The target is the RanBD1 domain of the human E3 SUMO-protein ligase RanBP2.

Target sequence: HFEPVVQMPEKVELVTGEEDEKVLYSQRVKLFRFDAEVSQWKERGLGNLKILKNEVNGKLRMLMRREQVLKVCANHWITTTMNLKPLSGSDRAWMWLASDFSDGDAKLEQLAAKFKTPELAEEFKQKFEECQRLLLD

Starting minibinder: SLEAEIAAVMRRLMVLLQGGGPKERKAGGKQWKDWKEAVKFAKEALASLIRSLQRQRQRQRQHHRHHQ

Predicted starting complex, target first:
Amino acid sequence: HFEPVVQMPEKVELVTGEEDEKVLYSQRVKLFRFDAEVSQWKERGLGNLKILKNEVNGKLRMLMRREQVLKVCANHWITTTMNLKPLSGSDRAWMWLASDFSDGDAKLEQLAAKFKTPELAEEFKQKFEECQRLLLD
Amino acid sequence: SLEAEIAAVMRRLMVLLQGGGPKERKAGGKQWKDWKEAVKFAKEALASLIRSLQRQRQRQRQHHRHHQ
Repeated sequence: HFEPVVQMPEKVELVTGEEDEKVLYSQRVKLFRFDAEVSQWKERGLGNLKILKNEVNGKLRMLMRREQVLKVCANHWITTTMNLKPLSGSDRAWMWLASDFSDGDAKLEQLAAKFKTPELAEEFKQKFEECQRLLLD
Repeated sequence: SLEAEIAAVMRRLMVLLQGGGPKERKAGGKQWKDWKEAVKFAKEALASLIRSLQRQRQRQRQHHRHHQ
């Protein structure tokens, strides 16, 4: 009994599921998740928070990978029902609720992103609201 | 669906209101303030979703009346 081995002449590029998505926004942030059991913000990762548009179906999502190990730490759709709120005690952080899939099954999480400067935080807010307007159109 | 989003926010509120860890939430402390903010935000999200659902259902009723 012999099973033939199909040999690829070179390694296929890594497939991440992002190949058909356009990057509309990318910014290095520190991401937090609110742990309701202990009432604490817990650091989730450091890396680029991206807004991606799927050019086939028009859907928009936020995706973030930890920059050192590339593990997904935020992954959720952008919906018109989401709201960004300032995180109290900061001039450069936003919080929001999202049904996040980064750990597999969707789970409603309270997330926050802290930006390096207030200007960078404002740029995120403007892009996020622009994206919401696209979903309404 | 809006109904699924509402159910998810209600479940989060239940966890926030019943959750372990309130012994670390002294009045005026950081955890107390963070917990209050988290609860307030979830309640605001729930209210907004309910208003959206009511608008969706109102549109459906107006569509029926328009055909009569």

Every structure here, and every gain or loss in binding, is computed rather than measured.

Our first candidate carries A45Q, in helix 2 of the binder, where the alanine only grazes target L97. Its predicted association with the target is favored over that of the start, so it becomes the working design. The glutamine rests against L97 and hydrogen-bonds to target N83 and the backbone of target T81. It probably helps by reaching a polar loop that alanine is too short to engage.

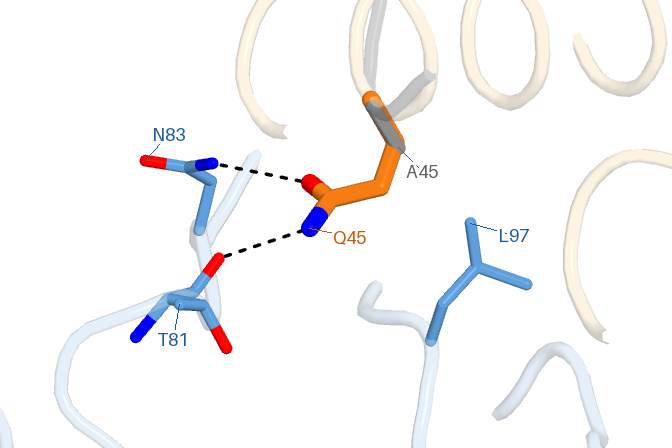
A45Q beside target T81, N83 and L97, with the old side chain in gray, the new one in orange and target residues in blue. The close-ups each come from a single predicted structure, whose polar contacts are dashed; the text follows the consensus of the predictions, so the two can differ.

In helix 1, we take V15H and L16V together. V15 brushes target A36 and E37, while L16 lies against target F34 and A36. The modelled complex is likely looser than with the working design. H15 meets A36 and hydrogen-bonds to target E37, but V16 hardly reaches its old partners. Losing that hydrophobic contact may outweigh what the histidine adds.

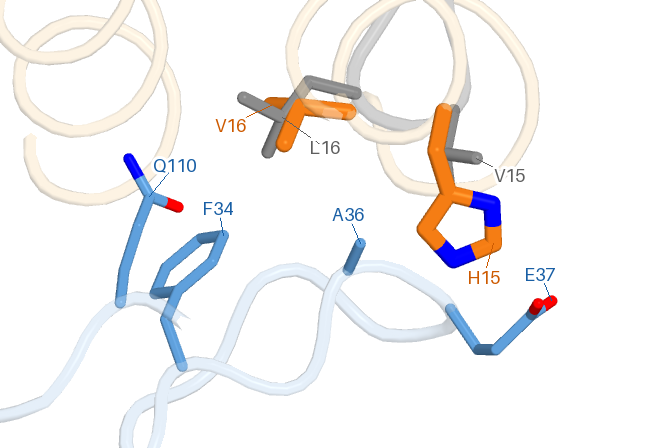
L16V and V15H with target F34, A36, E37 and Q110.

Now consider R12F with F41V. R12, in helix 1, hydrogen-bonds to the backbone of target F34 and leans on target L108. F41, in helix 2, covers target K85, M95, W96 and L97. Applied to the working design, the pair is predicted to disfavor binding strongly. F12 touches L97 and L108 but cannot make the hydrogen bond, and V41 gives up W96 and L97. Valine seems too small for that patch, though either mutation could contribute.

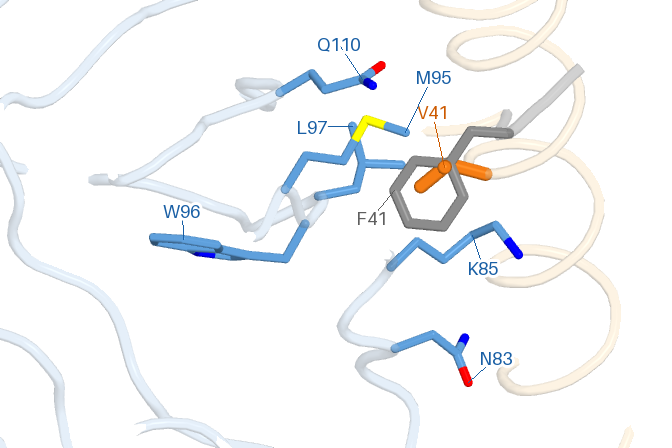
F41V with target N83, K85, M95, W96, L97 and Q110.

The next candidate combines E5S, K40V and L49S. E5 and L49 meet target T81 from different helices, E5 with a hydrogen bond, and K40 sits near another positive charge, target K85. The predicted interaction loses a great deal of strength against the working design, and the binder can no longer be placed reliably. Shortening both side chains at T81 plausibly costs more than any relief of charge repulsion returns.

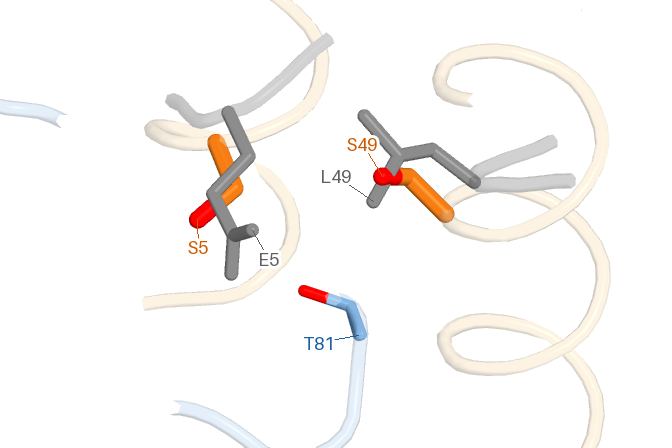
E5S and L49S with target T81.

Take V15E, E37F and A38Q. V15 lightly touches target A36 and E37. The binder's own E37, in helix 2, hydrogen-bonds to the side chain and backbone of target S88 and contacts target M95, while A38 sits against target F34. The predicted consequence is greatly weakened binding, with no dependable arrangement of the complex. Lost hydrogen bonds, crowding at position 38 and repulsion between E15 and target E37 are all possible causes.

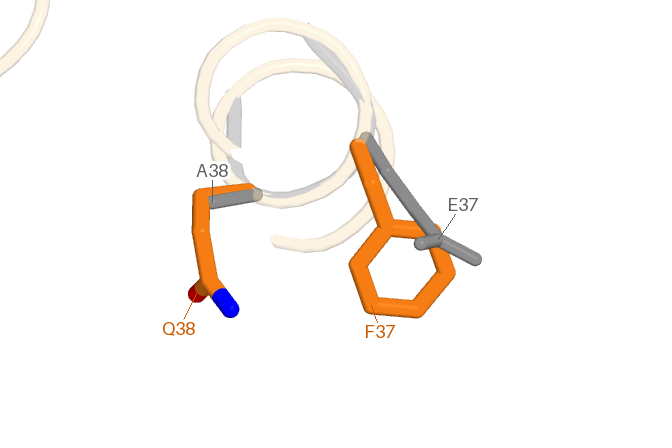
E37F and A38Q, with the old binder superimposed on the new pose.

Here is a single mutation, A8Y, at a helix 1 alanine that rests on target L108. For this binder, the computed association is strongly disfavored relative to the working design. There is no trustworthy placement from which to read new contacts, but a reasonable guess is that a large, rigid ring does not fit where the helix runs so close to the target.

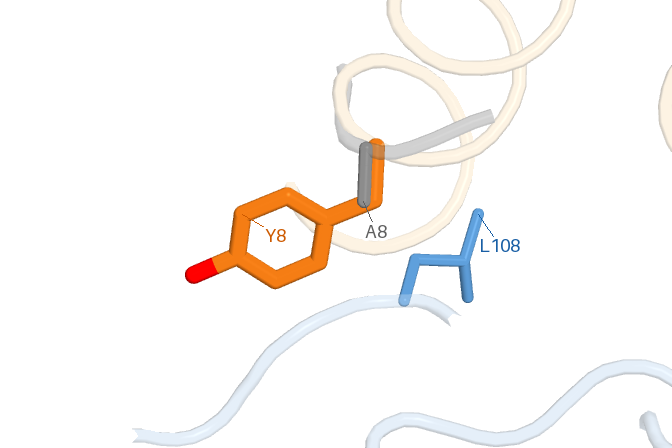
A8Y with target L108.

We turn to S48R, in helix 2, where the serine just reaches target N83. The modelled complex is likely about as tight as with the working design, which we keep. The arginine lies along N83 and hydrogen-bonds to the backbone of target T81, while binder Q45 loses its bond to N83. This looks like an even trade within the same loop.

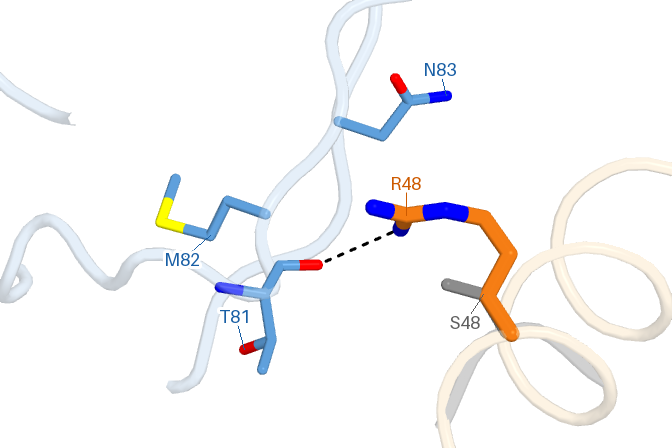
S48R with target T81, M82 and N83.

Next come A8F, E37V and A38T. The alanines contact target L108 and F34 respectively, and the glutamate engages target S88 and M95. Applied to the working design, these mutations are expected to disfavor binding heavily, and the binder's position becomes uncertain. The ring at position 8 may crowd the interface as we suspected for tyrosine, but valine also cannot hydrogen-bond to S88, and threonine adds bulk beside F34.

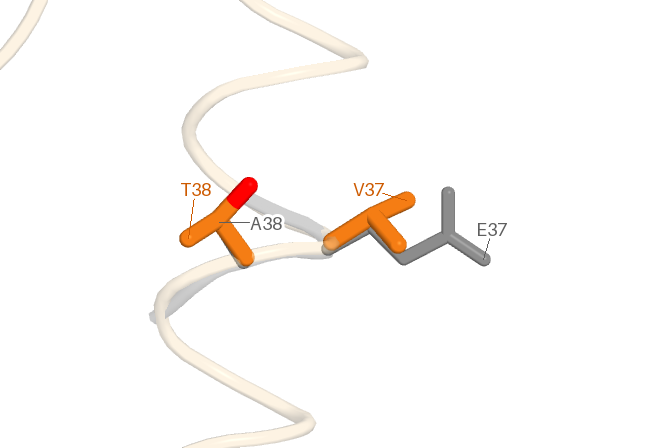
E37V and A38T, with the old binder overlaid on the new pose.

With L16A, we change only the leucine that lies against target F34 and A36. The predicted interaction is far weaker than the working design's, and no convincing bound arrangement emerges. Alongside the earlier valine, this suggests that position 16 needs enough hydrophobic reach to cover those residues.

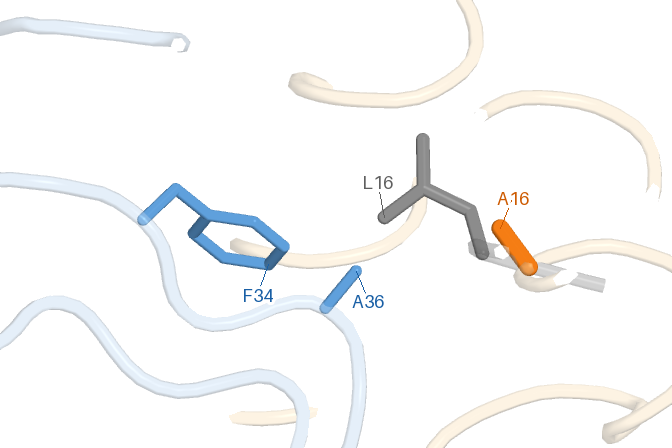
L16A with target F34 and A36.

L16Y puts an aromatic ring at that same contact with target F34 and A36. The computed consequence is severely weakened binding, again without a reliable placement. Since smaller and larger replacements both fare poorly, the site probably selects for leucine's shape as well as its hydrophobicity.

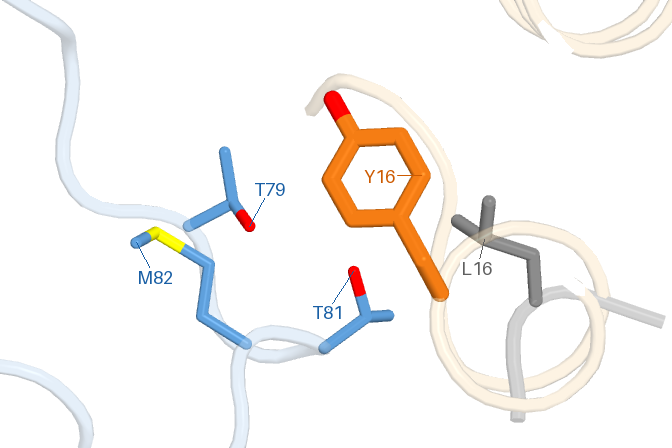
L16Y with target T79, T81 and M82, the old binder superimposed on the new pose.

Staying in helix 1, we combine A8Q, V9A and R12W. All three original residues touch target L108, and R12 also bonds to the backbone of target F34. The predicted association is on par with the working design, so none is carried forward. W12 spreads over target F34, A36, L97, L108 and Q110, with a hydrogen bond to Q110. Q8 bonds to target S99, A9 scarcely reaches L108, and binder L16 loses A36. The gains and losses may simply cancel.

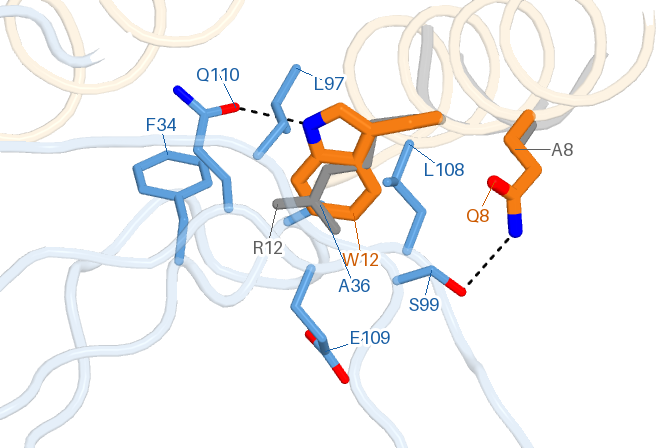
R12W and A8Q with target F34, A36, L97, S99, L108, E109 and Q110.

Another candidate pairs R12W with G19K. R12 contacts target F34 and L108 as before, and G19, farther along helix 1, has no consistent partner. The modelled complex is likely tighter than with the working design, and both mutations are carried forward. W12 again covers the patch formed by target F34, A36, L97, L108 and Q110 and bonds to Q110, while K19 forms a salt bridge with target E37. Burying the broad indole and pairing opposite charges could both help, and we cannot divide the credit.

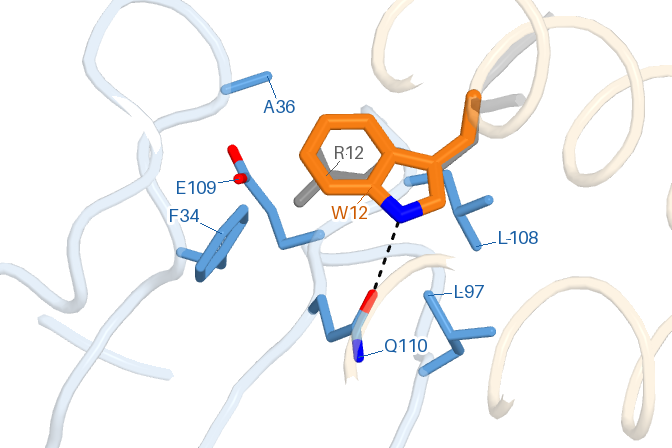
R12W with target F34, A36, L97, L108, E109 and Q110.

Now we see V9A by itself, at the valine beside target L108. Applied to the working design, it is predicted to be roughly binding-neutral, and the valine stays. The alanine keeps only a glancing contact with L108. Elsewhere, binder F41 picks up target Q110 and binder W35 loses target S39. With W12 also on L108, valine's extra bulk appears dispensable.

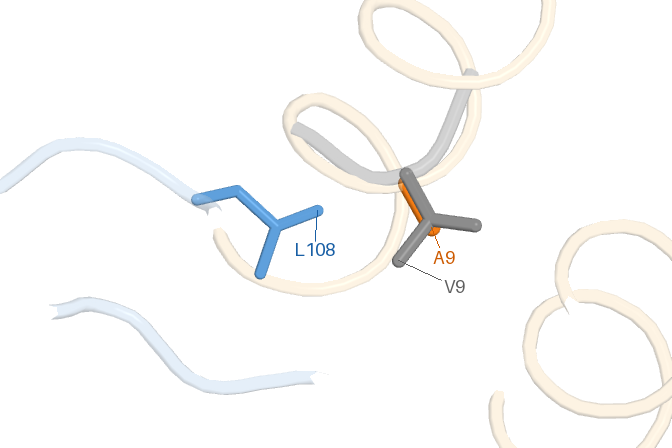
V9A with target L108.

Consider A8M, K19S and D34Y. A8 rests on target L108, K19 pairs with target E37, and D34, in helix 2, lies against target W41. The predicted interaction probably loses strength against the working design, which stays in place. M8 touches target S99 and L108, and Y34 touches target F34 and W41, but S19 merely brushes target A36. The missing salt bridge might matter, as might contacts lost by binder V9, W35 and E37.

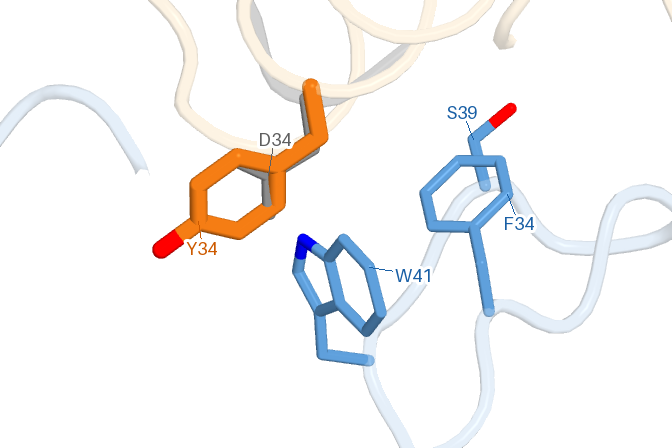
D34Y with target F34, S39 and W41.

We next take A8M with V9A and F41V. A8 and V9 both meet target L108, and F41 spans target K85, M95, W96 and L97. The expected consequence is much weaker binding. M8 now leans on target S99, A9 hardly meets L108, and V41 again lets go of W96 and L97. Binder W12 also loses target F34. Suspicion returns to the missing ring at position 41, although this candidate does not isolate it.

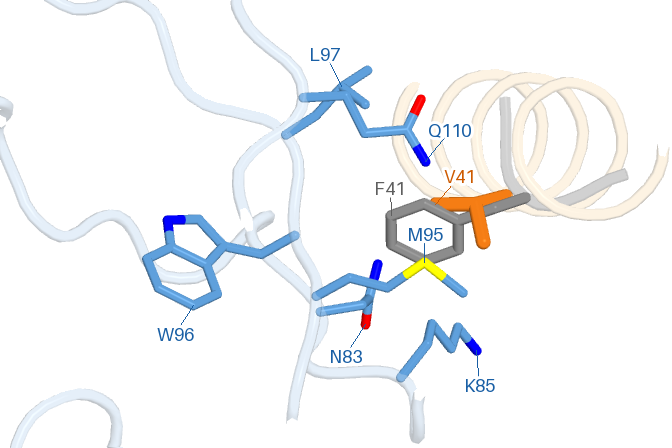
F41V among target N83, K85, M95, W96, L97 and Q110.

Then there is W12Y with F41V and S48R. W12 covers the target patch around F34 and L108, F41 covers the one around M95, and S48 grazes target N83. For this binder, the predicted association is disfavored relative to the working design. Y12 keeps the bond to target Q110 but loses target F34 and A36, and V41 misses target L97. R48 bonds to N83 and the backbone of target M82, which apparently does not make up for the reduced aromatic coverage.

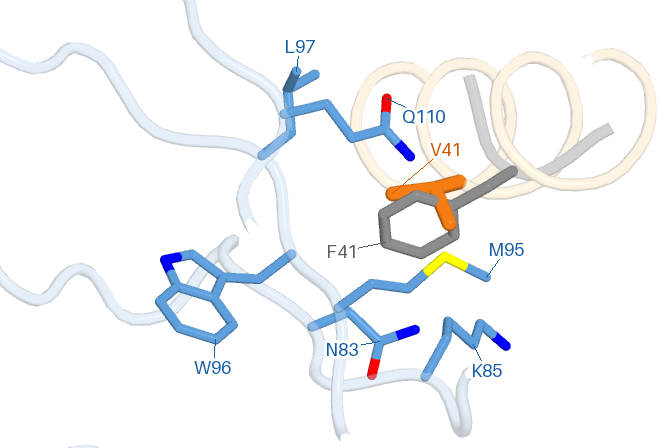
F41V alongside target N83, K85, M95, W96, L97 and Q110.

L2R and K19R place two arginines in helix 1. L2 only skims target T81, and K19 makes the salt bridge to target E37. The modelled complex is likely looser than with the working design. R2 settles against T81 and R19 keeps the salt bridge, while binder E5 fits less closely to T81 and binder W35 loses target S39. These contacts do not clearly explain the decline.

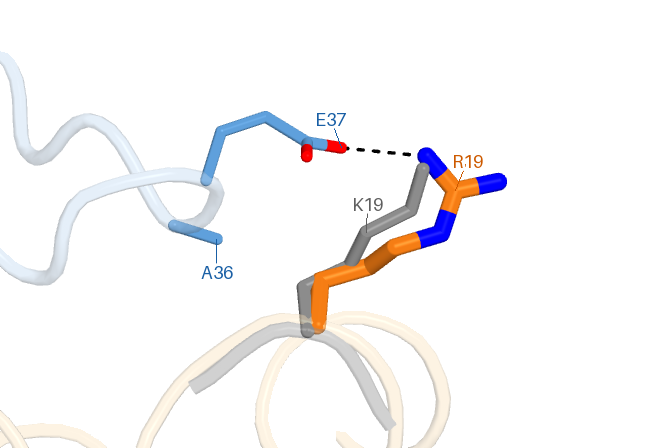
K19R with target A36 and E37.

W35S replaces the helix 2 tryptophan that lies against target S39. Applied to the working design, it is predicted to disfavor binding sharply, leaving the binder without a well-defined position. The S39 contact alone is a poor explanation, since it also disappeared with V9A at no evident cost. The tryptophan may instead help hold the binder's own helices in shape.

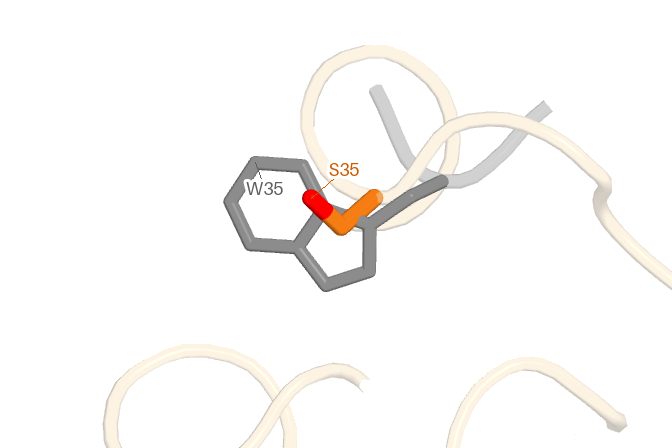
W35S, with the old binder aligned to the new pose.

Now take V15L, E24A and S48R. V15 brushes target A36, E24 has no regular partner, and S48 just reaches target N83. The predicted interaction gains strength over the working design, and all three mutations are kept. L15 sits against A36, A24 grazes target S39, R48 lies along N83, and binder K23 gains target V38. Yet the K19 salt bridge disappears, as do the hydrogen bonds from W12 to target Q110 and from Q45 to N83. Because S48R was about neutral on an earlier background, the helix 1 mutations may be responsible, perhaps through a closer hydrophobic fit, but neither is tested alone.

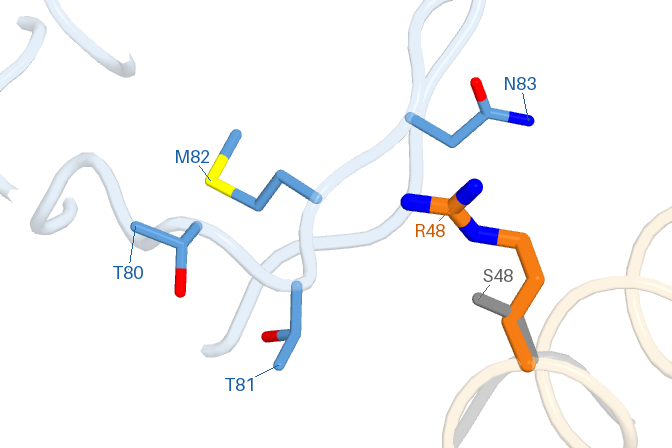
S48R with target T80, T81, M82 and N83.

That candidate is the best of the series, and it is predicted to bind far better than the start. It carries R12W, V15L, G19K, E24A, A45Q and S48R.

Final sequence: SLEAEIAAVMRWLMLLLQKGGPKARKAGGKQWKDWKEAVKFAKEQLARLIRSLQRQRQRQRQHHRHHQ

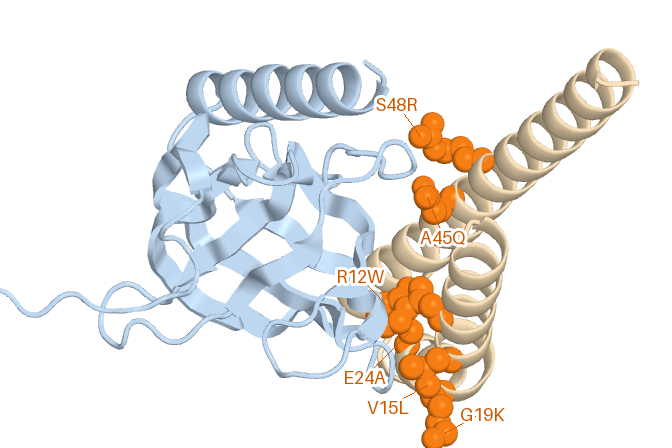
The whole final complex, with the target in pale blue, the binder in pale orange and side chains that differ from the start as orange spheres.

So what does this target want from a binder? The predictions favor broad hydrophobic coverage of its strands. In helix 1, that means tryptophan at position 12 across target F34, A36, L97, L108 and Q110, with leucine at 16 on F34 and A36, and perhaps another leucine at 15. In helix 2, it means phenylalanine at 41 over target K85, M95, W96 and L97, and keeping the tryptophan at 35.

At the target's loops, the predictions favor long polar side chains. Glutamine at 45, reaching the backbone of target T81, is the one gain traced to a single mutation. The best design also keeps binder E5 and L49 at T81 and binder E37 at target S88, though these were changed only in combinations. Lysine at 19 accompanies a gain, but its salt bridge does not appear essential.

The predictions argue against aromatic rings at binder position 8, against shrinking or enlarging L16, and against serine at 35. Less directly, they discourage valine at 41 and added bulk at 38, while positions 9 and 48 seem more forgiving. Overall, they favor large hydrophobic side chains where there is surface to cover, and alanine where the helices pass close to target L108 and F34.